# An antibody Fv against a PPOX class F420-dependent enzyme

The target, a Terrabacteria group enzyme (possibly one domain of it): MTESTGLRLPPTAVDLIEGGPLGHVVTLNEDGSPHVTCVWVGIDDGDIFFASMFNYRKTKNLMRDARVALSVESLQFHGSGLRQYLTVTGRGEVVKGGAFDLIRKLANIYIAPGAEIPPAELKVHPGYVTRIHVEEIGGVGPWAGDPPKLPSK

The starting Fv: VH: QVQLQQSGPELVRPGVSVKISCKGSGYDFDEHLMHWVKQSHAKSLEWIGVFLVFDDKANYNQKFKGRATMTVDKSSSTAYMELARLTSEDSAIYYCARAYSLDYPPSGLAYWGQGTSVTVSS VL: DIVLTQSPASLAVSLGQRATISCRASESLLKDKFNYLNWFQQKPGQPPKLLISAASNLESGVPARFIGSGSGTDFSLNIHPVEEDDTAMYFCQQDKEKPWTFGGGTKLEIK

A model of the two together, with the target as the first chain:
């Protein structure tokens, strides 16, 4: 298999993510309970990523248990009347380093071109970058099949 | 739950030093910054500086540079602020404080210690 | 250093009415679409309590009757309706540039 480590995102999913959409990431706490938080998401070298300058709860969770889910909302509707959204499940690989530049790249999209976020004094911090190795793509939209039908009755 | 517990009140003579402690719990001490703030009276709040725990580095307000020394002991999750050559003008309540988040957007100082009263008397 | 000027220095407001506290900065606090201005409440014997960050972001657990507004150099904290528990000192604080600085404080009393 040419892609034994994960699925490639279809171009429509890449376009959604690169547009700066609202995204929620789910990670697993030490007791197995879910932790949900909002994140800025991006594409780097074809991979979904998010980053932070410090080792927050979502990052700690992924270092312990790599299972991750992401939901990204679109403003568009499917022909069925449902709002479009992208879901991704897979494994998050946390790498220390490179976060400052990637967050600056995201700030250009989410805030404004040339935004100085994070502030320059944090440049010496390595930070944390999570790359998602995609195992399953779903949701409602051109990146997925038809939505599940509700049971008759 | 984030908690910052400061050392108790200090009564000292002019010209000596005082060292105040601030023990952090309920969070990863190494992954946050620690701020110190002086309050001389009800309307006088002054920022002393910030200690970048990960970098083991301090940035001081110029007004306190050379007299204030901020340090940390990572093994005990405790920050320290030492103030030297005390005068009566240093009589104040000293706080440690931590922001909710450090990246973006700006989050403000959400967590404060209970304060340490320092009284300088002859 | 960025100077923050609060007004008034004190005010007394009838229960249920509106209190308005102003903070003016000596230079713009706006950077990258954020206003680096925070509001604190301080009751006697307590540390400052963060109410509002980034000029208008209400902190968790703070009642919605506290409303921060303004941009650039002119900011306000509105409390409506005021309650007895609102008797306190109020400070603005900027975190755009070091050294971080505080306003001179406003004492609010409920009649």
């Amino acid at each position: 298999m040419t892609e034994s480590t994960g699925l490639r995102l279809p171009p429509t999913a890449v376009d959604l993510i690169e547009g700066g959409p609202l995204g929620h990431v789910v990670t697993l706490n030490e007791d197995g309970s879910p932790h949900v938080t909002c994140v800025w998401v991006g594409i780097d070298d074809g991979d979904i990523f998010f980053a932070s300058m410090f080792n927050y709860r979502k990052t700690k969770n992924l270092m312990r248990d790599a299972r991750v889910a992401l939901s990204v909302e679109s403003l568009q509707f499917h022909g069925s009347g449902l709002r479009q959204y992208l879901t991704v499940t897979g494994r998050g690989e946390v790498v220390k380093g490179g976060a400052f530049d990637l967050i600056r790249k995201l700030a250009n999209i989410y805030i404004a071109p040339g935004a100085e976020i994070p502030p320059a004094e944090l440049k010496v911090h390595p930070g944390y970058v999570t790359r998602i190795h995609v195992e399953e793509i779903g949701g409602v939209g051109p990146w997925a099949g038809d939505p599940p039908k509700l049971p008759s009755k | 739950q984030v908690q910052l517990q400061q050392s108790g009140p200090e009564l000292v003579r002019p010209g000596v030093s005082v060292k105040i402690s601030c023990k952090g719990s309920g969070y990863d001490f190494d992954e946050h910054l620690m701020h110190w703030v002086k309050q001389s009276h009800a309307k006088s709040l002054e920022w002393i500086g910030v200690f970048l725990v990960f970098d083991d580095k301090a940035n001081y307000n110029q007004k306190f540079k050379g007299r204030a020394t901020m340090t940390v002991d990572k093994s005990s999750s405790t920050a320290y602020m030492e103030l030297a050559r005390l005068t009566s003008e240093d009589s104040a309540i000293y706080y440690c404080a931590r922001a909710y988040s450090l990246d973006y957007p700006p989050s403000g100082l959400a967590y404060w210690g209970q304060g340490t009263s320092v009284t300088v008397s002859s | 250093d960025i100077v923050l000027t609060q007004s008034p220095a004190s005010l007394a407001v009838s229960l249920g009415q509106r209190a308005t506290i102003s903070c003016r900065a000596s230079e713009s606090l706006l950077k990258d679409k954020f206003n680096y201005l925070n509001w604190f409440q301080q009751k006697p014997g307590q540390p400052p309590k963060l109410l509002i960050s980034a000029a208008s972001n209400l902190e968790s657990g703070v009642p919605a009757r506290f409303i921060g507004s303004g941009s650039g150099t002119d900011f306000s904290l509105n409390i409506h309706p005021v309650e007895e528990d609102d008797t306190a000192m109020y400070f603005c604080q900027q975190d755009k540039e070091k050294p971080w600085t505080f306003g001179g404080g406003t004492k609010l009393e409920i009649k």

The site combines target loops around Met53 to Tyr56 and Ala112 to His125 with neighbouring helices and strands. Binder residues carry H: or L: for the heavy or light chain, numbered sequentially along each, and unprefixed residues belong to the target. Every structure and binding effect here is computed, not measured. Each candidate is compared with the template, the best design up to that point.

## The CDR-H3 contacts and their flanks

With serine in place of H:Asp28 and leucine in place of H:Asp103, the predicted outcome is a large loss. In the template, H:Asp28 forms a salt bridge with Lys60, and H:Asp103 hydrogen-bonds to Tyr56 and the Met53 backbone. The candidate has no reliable pose. Both substitutions remove a carboxylate, and their effects cannot be separated.

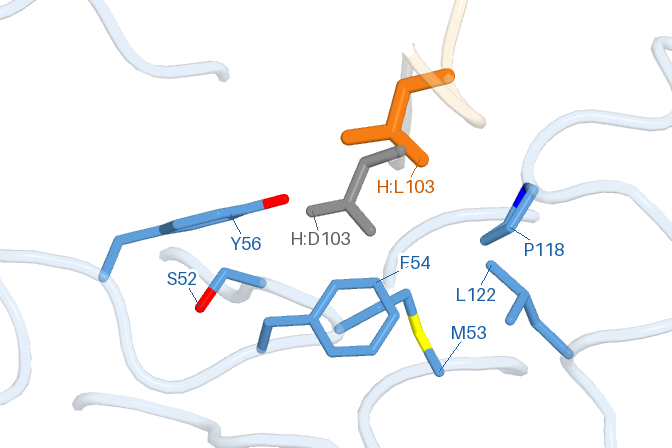
Leucine in place of H:Asp103 near Met53 and Tyr56, with the old side chain gray, the new one orange and target residues blue. The close-ups each come from a single predicted structure, whose polar contacts are dashed; the text counts only contacts that most of the models share.

The form with phenylalanine in place of H:Tyr104 is predicted to grip about as tightly as the template. The ring still lies against Trp40, Ile103 and Ile117, but the hydrogen bond to the Ala51 backbone goes. The hydroxyl seems dispensable, though new contacts elsewhere, with Val124 and Leu122, may compensate. The template stays.

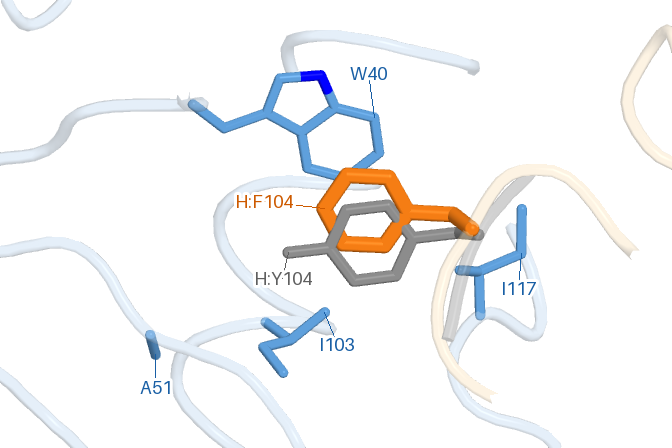
Phenylalanine in place of H:Tyr104, with Trp40, Ala51, Ile103 and Ile117.

Carrying tyrosine in place of L:Asp32 and asparagine in place of L:Lys98, the binder is predicted to bind worse. The aspartate hydrogen-bonds to the Glu116 backbone, and the lysine pairs with Glu121. The candidate's placement is uncertain, and either substitution could be responsible.

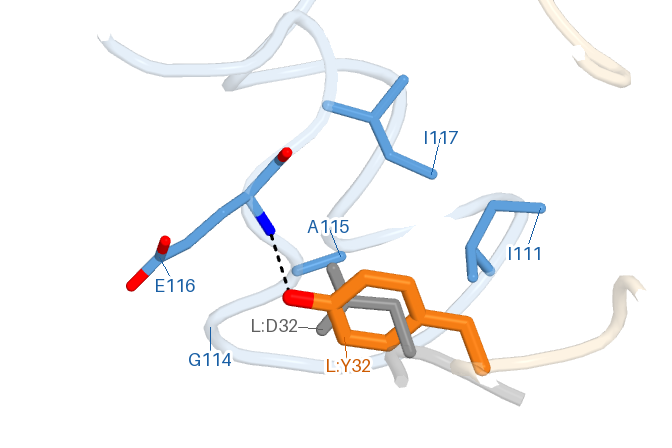
Tyrosine in place of L:Asp32, with Ala115, Glu116 and Ile117.

Given glutamate in place of H:Asp28 and methionine in place of L:Phe34, the model expects diminished binding. The first lengthens the acid facing Lys60, and the second replaces a ring resting on Ile111 and Ile117 with a flexible chain. Without a trustworthy pose, the cause remains open.

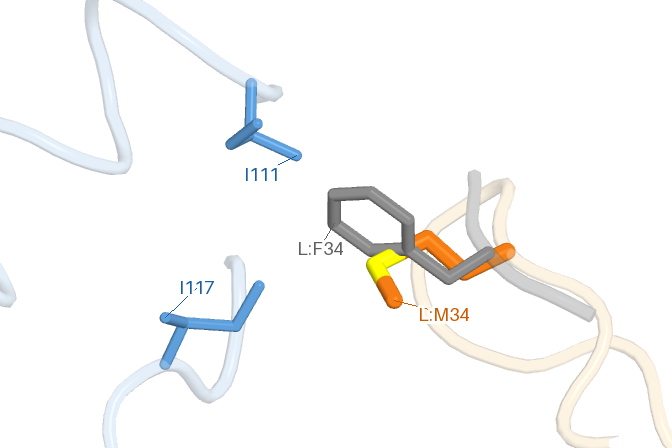
Methionine in place of L:Phe34 near Ile111 and Ile117, laid onto the earlier design's pose.

## The Val124 edge and the Met53 backbone

Assessed with asparagine in place of H:Asp55, the binder outperforms the template in predicted binding. This CDR-H2 residue shifts from His125 to Val124. H:Phe54 trades Pro126 for Leu122, and H:His32 gains contact with the target's Phe54. A neutral amide probably sits beside this partly nonpolar surface more easily than a charge does. The candidate becomes the template.

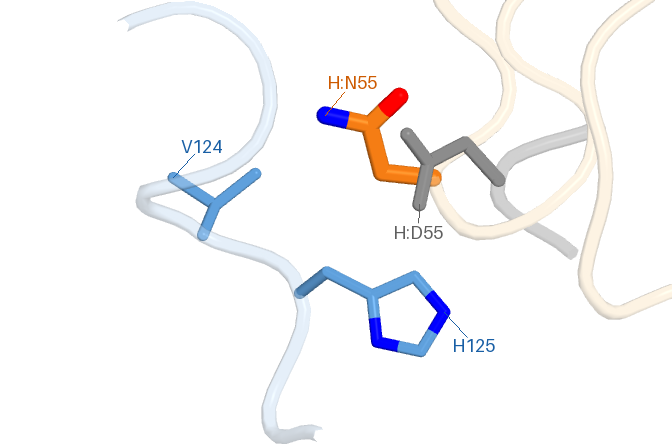
Asparagine in place of H:Asp55, with Val124 and His125.

Isoleucine in place of H:Asp103, set against the template, leaves a large predicted advantage to the template. No dependable pose emerges. Isoleucine cannot accept the aspartate's hydrogen bonds from Tyr56 and the Met53 backbone, which suggests that this position needs a polar partner for them.

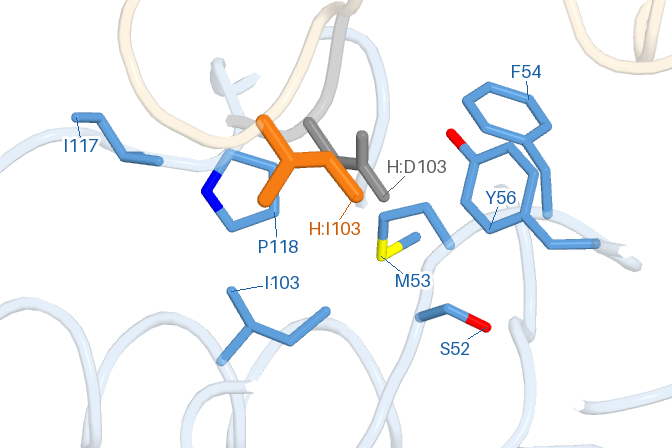
Isoleucine in place of H:Asp103, with Met53, Phe54 and Tyr56.

## The loop from Ala115 to Val124

The predicted binding outcome for serine in place of L:Asp32 is a loss. Serine keeps the contact with Ala115 but not the hydrogen bond to the Glu116 backbone, probably because it is too short.

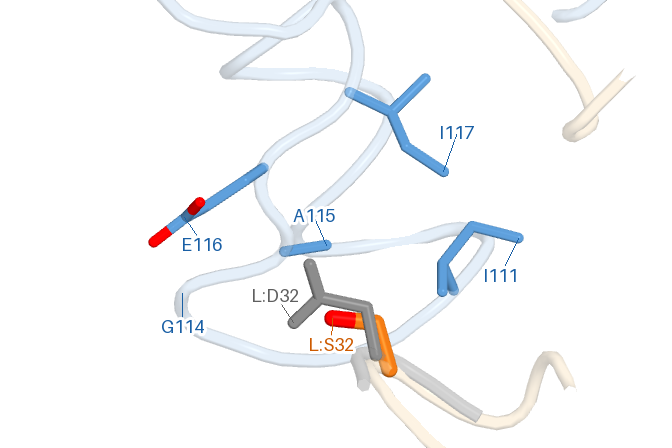
Serine in place of L:Asp32, with Ala115 and Glu116.

The form with alanine in place of H:Leu33 is expected to grip less tightly. The leucine only grazes the target's Phe54, Glu121 and Leu122, and alanine makes no lasting contact. H:Asp103 also loses its bond to Tyr56, so the leucine may help by supporting CDR-H3.

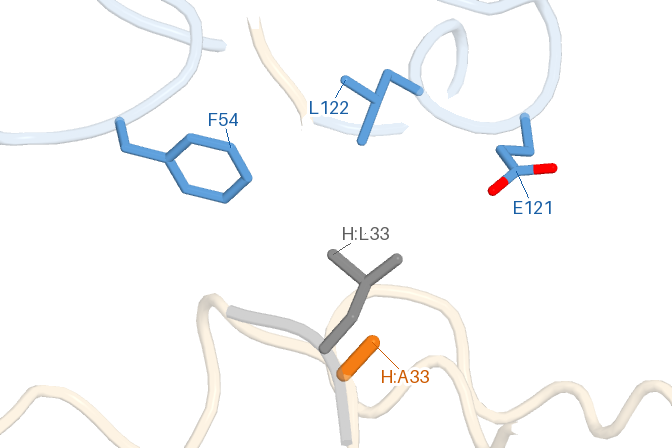
Alanine in place of H:Leu33, with the target's Phe54, Glu121 and Leu122.

Carrying leucine in place of L:Lys98, the binder is modelled as binding worse. The salt bridge to Glu121 disappears, and leucine finds nothing to settle against. The positive charge appears to be what this CDR-L3 position contributes.

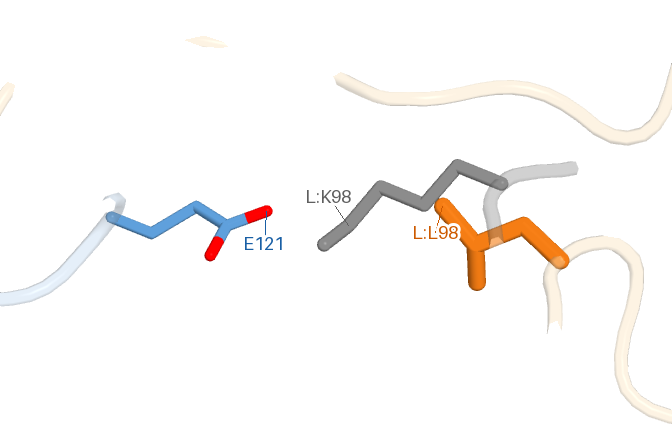
Leucine in place of L:Lys98, with Glu121.

Given tyrosine in place of H:Asn55, the model expects greatly diminished binding. Asparagine sits against Val124, whereas the tyrosine candidate cannot be placed with confidence. Both aspartate and asparagine fit here, so the ring may simply be too large.

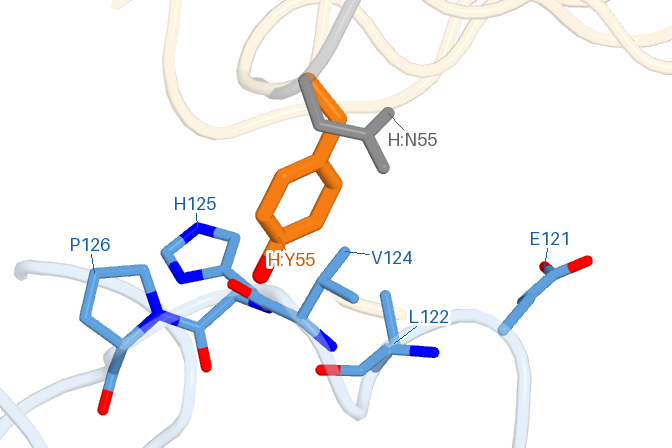
Tyrosine in place of H:Asn55 near Val124 and His125, laid onto the earlier design's pose.

Assessed with tyrosine in place of H:Leu102 and asparagine in place of L:Asp32, the binder is predicted to outperform the template. Where leucine merely brushes the target, tyrosine packs against its Phe54 and Leu122. Asparagine keeps the Glu116 backbone bond and adds packing with Glu116 and Ile117. Nearby, L:Lys33 gains Ala112, while L:Lys31 loses its packing on Glu116.

Fuller nonpolar contact and the removal of a negative charge beside Glu116 are both plausible reasons, but neither is tested alone. Both substitutions enter the template.

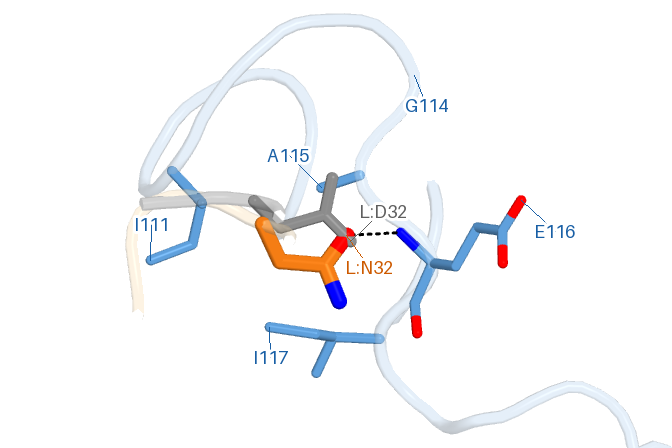
Asparagine in place of L:Asp32, with Ala115, Glu116 and Ile117.

## Around Ile117 and the CDR-H3 tip

Leucine in place of L:Phe34, set against the template, is a predicted tie. The ring's packing on Ile111 and Ile117 dwindles to a light touch on Ile117, and H:Asp103 loses contact with Pro118. The contacts do not explain why this costs so little. Phenylalanine is retained.

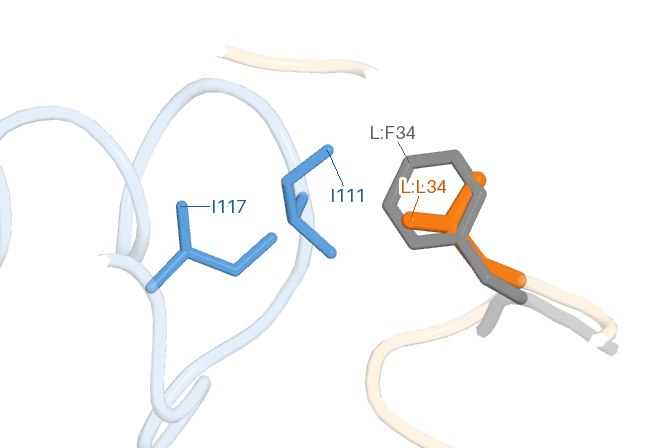
Leucine in place of L:Phe34, with Ile111 and Ile117.

The computed binding outcome for proline in place of H:Asp103 is a loss. Proline makes no persistent target contact, giving up the bonds to Met53 and Tyr56, and H:Glu31 loses a backbone hydrogen bond to His125. Like isoleucine, it lacks a polar side chain, and it may also distort the loop.

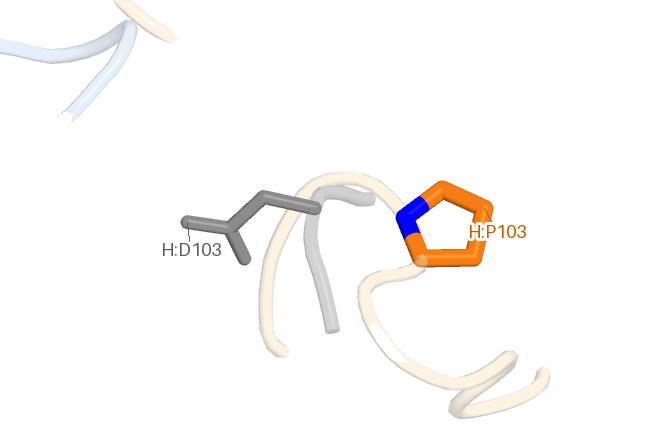
Proline in place of H:Asp103, with the old binder laid onto the new pose and no target residue close enough to draw.

The form with glutamate in place of H:Asp103 is predicted to grip about as tightly as the template. It preserves both hydrogen bonds and the packing on Met53 and Pro118, so the carboxylate seems to matter more than the chain's exact length. Aspartate stays.

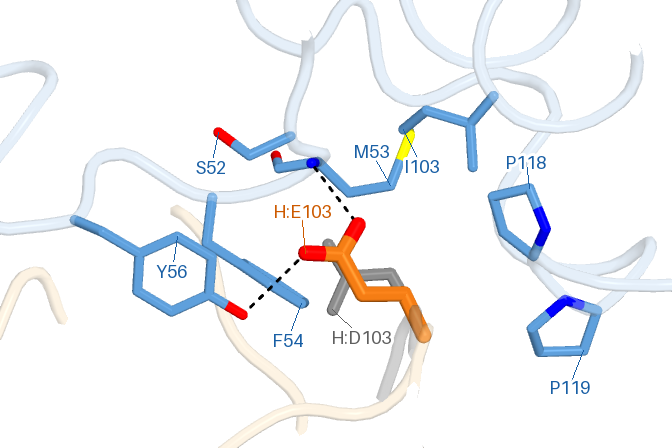
Glutamate in place of H:Asp103, with Met53, Tyr56 and Pro118.

Carrying glycine in place of H:Pro105, the binder is predicted to bind better. Proline has no stable target contact, and glycine only skims Ile117. The neighbouring H:Tyr104, however, gains packing on Val39 and a hydrogen bond to the Trp40 backbone, while H:Asp103 leaves Pro118. A freer backbone probably lets the tyrosine reseat itself. The substitution is carried forward.

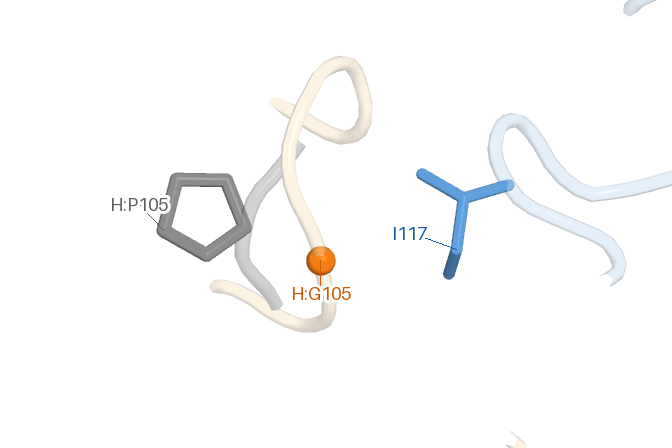
Glycine in place of H:Pro105, with Ile117.

## The whole interface

The best design combines H:Asn55, H:Tyr102, H:Gly105 and L:Asn32. Its predicted binding is far better than that of the starting Fv, and its interface is modelled with confidence.

Its sequence: VH: QVQLQQSGPELVRPGVSVKISCKGSGYDFDEHLMHWVKQSHAKSLEWIGVFLVFNDKANYNQKFKGRATMTVDKSSSTAYMELARLTSEDSAIYYCARAYSYDYGPSGLAYWGQGTSVTVSS VL: DIVLTQSPASLAVSLGQRATISCRASESLLKNKFNYLNWFQQKPGQPPKLLISAASNLESGVPARFIGSGSGTDFSLNIHPVEEDDTAMYFCQQDKEKPWTFGGGTKLEIK

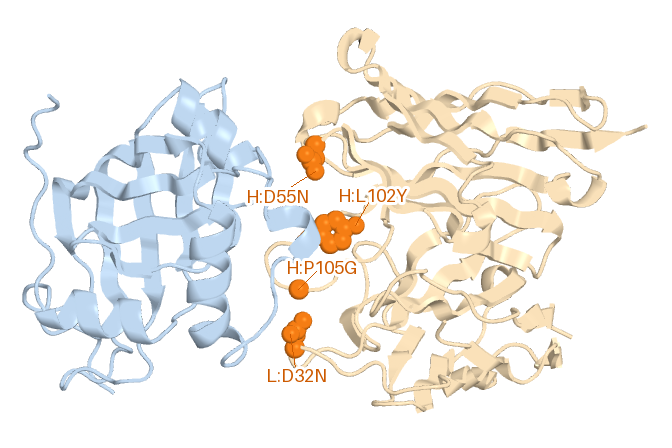
The final complex, with the target pale blue, the binder pale orange and the side chains that differ from the start as orange spheres.

The predictions favor a CDR-H3 with a carboxylate at H:103 for Tyr56 and the Met53 backbone, an aromatic ring at H:104 against Trp40, and glycine at H:105. They support tyrosine at H:102, on the target's Phe54 and Leu122, together with asparagine at L:32 for the Glu116 backbone, though only as a pair.

Around that core, they favor a small neutral amide at H:55, leucine at H:33 and lysine at L:98 opposite Glu121, while L:34 accepts phenylalanine or leucine. The salt bridges from H:Asp28 to Lys60 and L:Lys31 to Glu116 persist, but neither is tested in isolation. The predictions argue against nonpolar side chains at H:103 or L:98, a bulky ring at H:55, and shortening H:33 or L:32.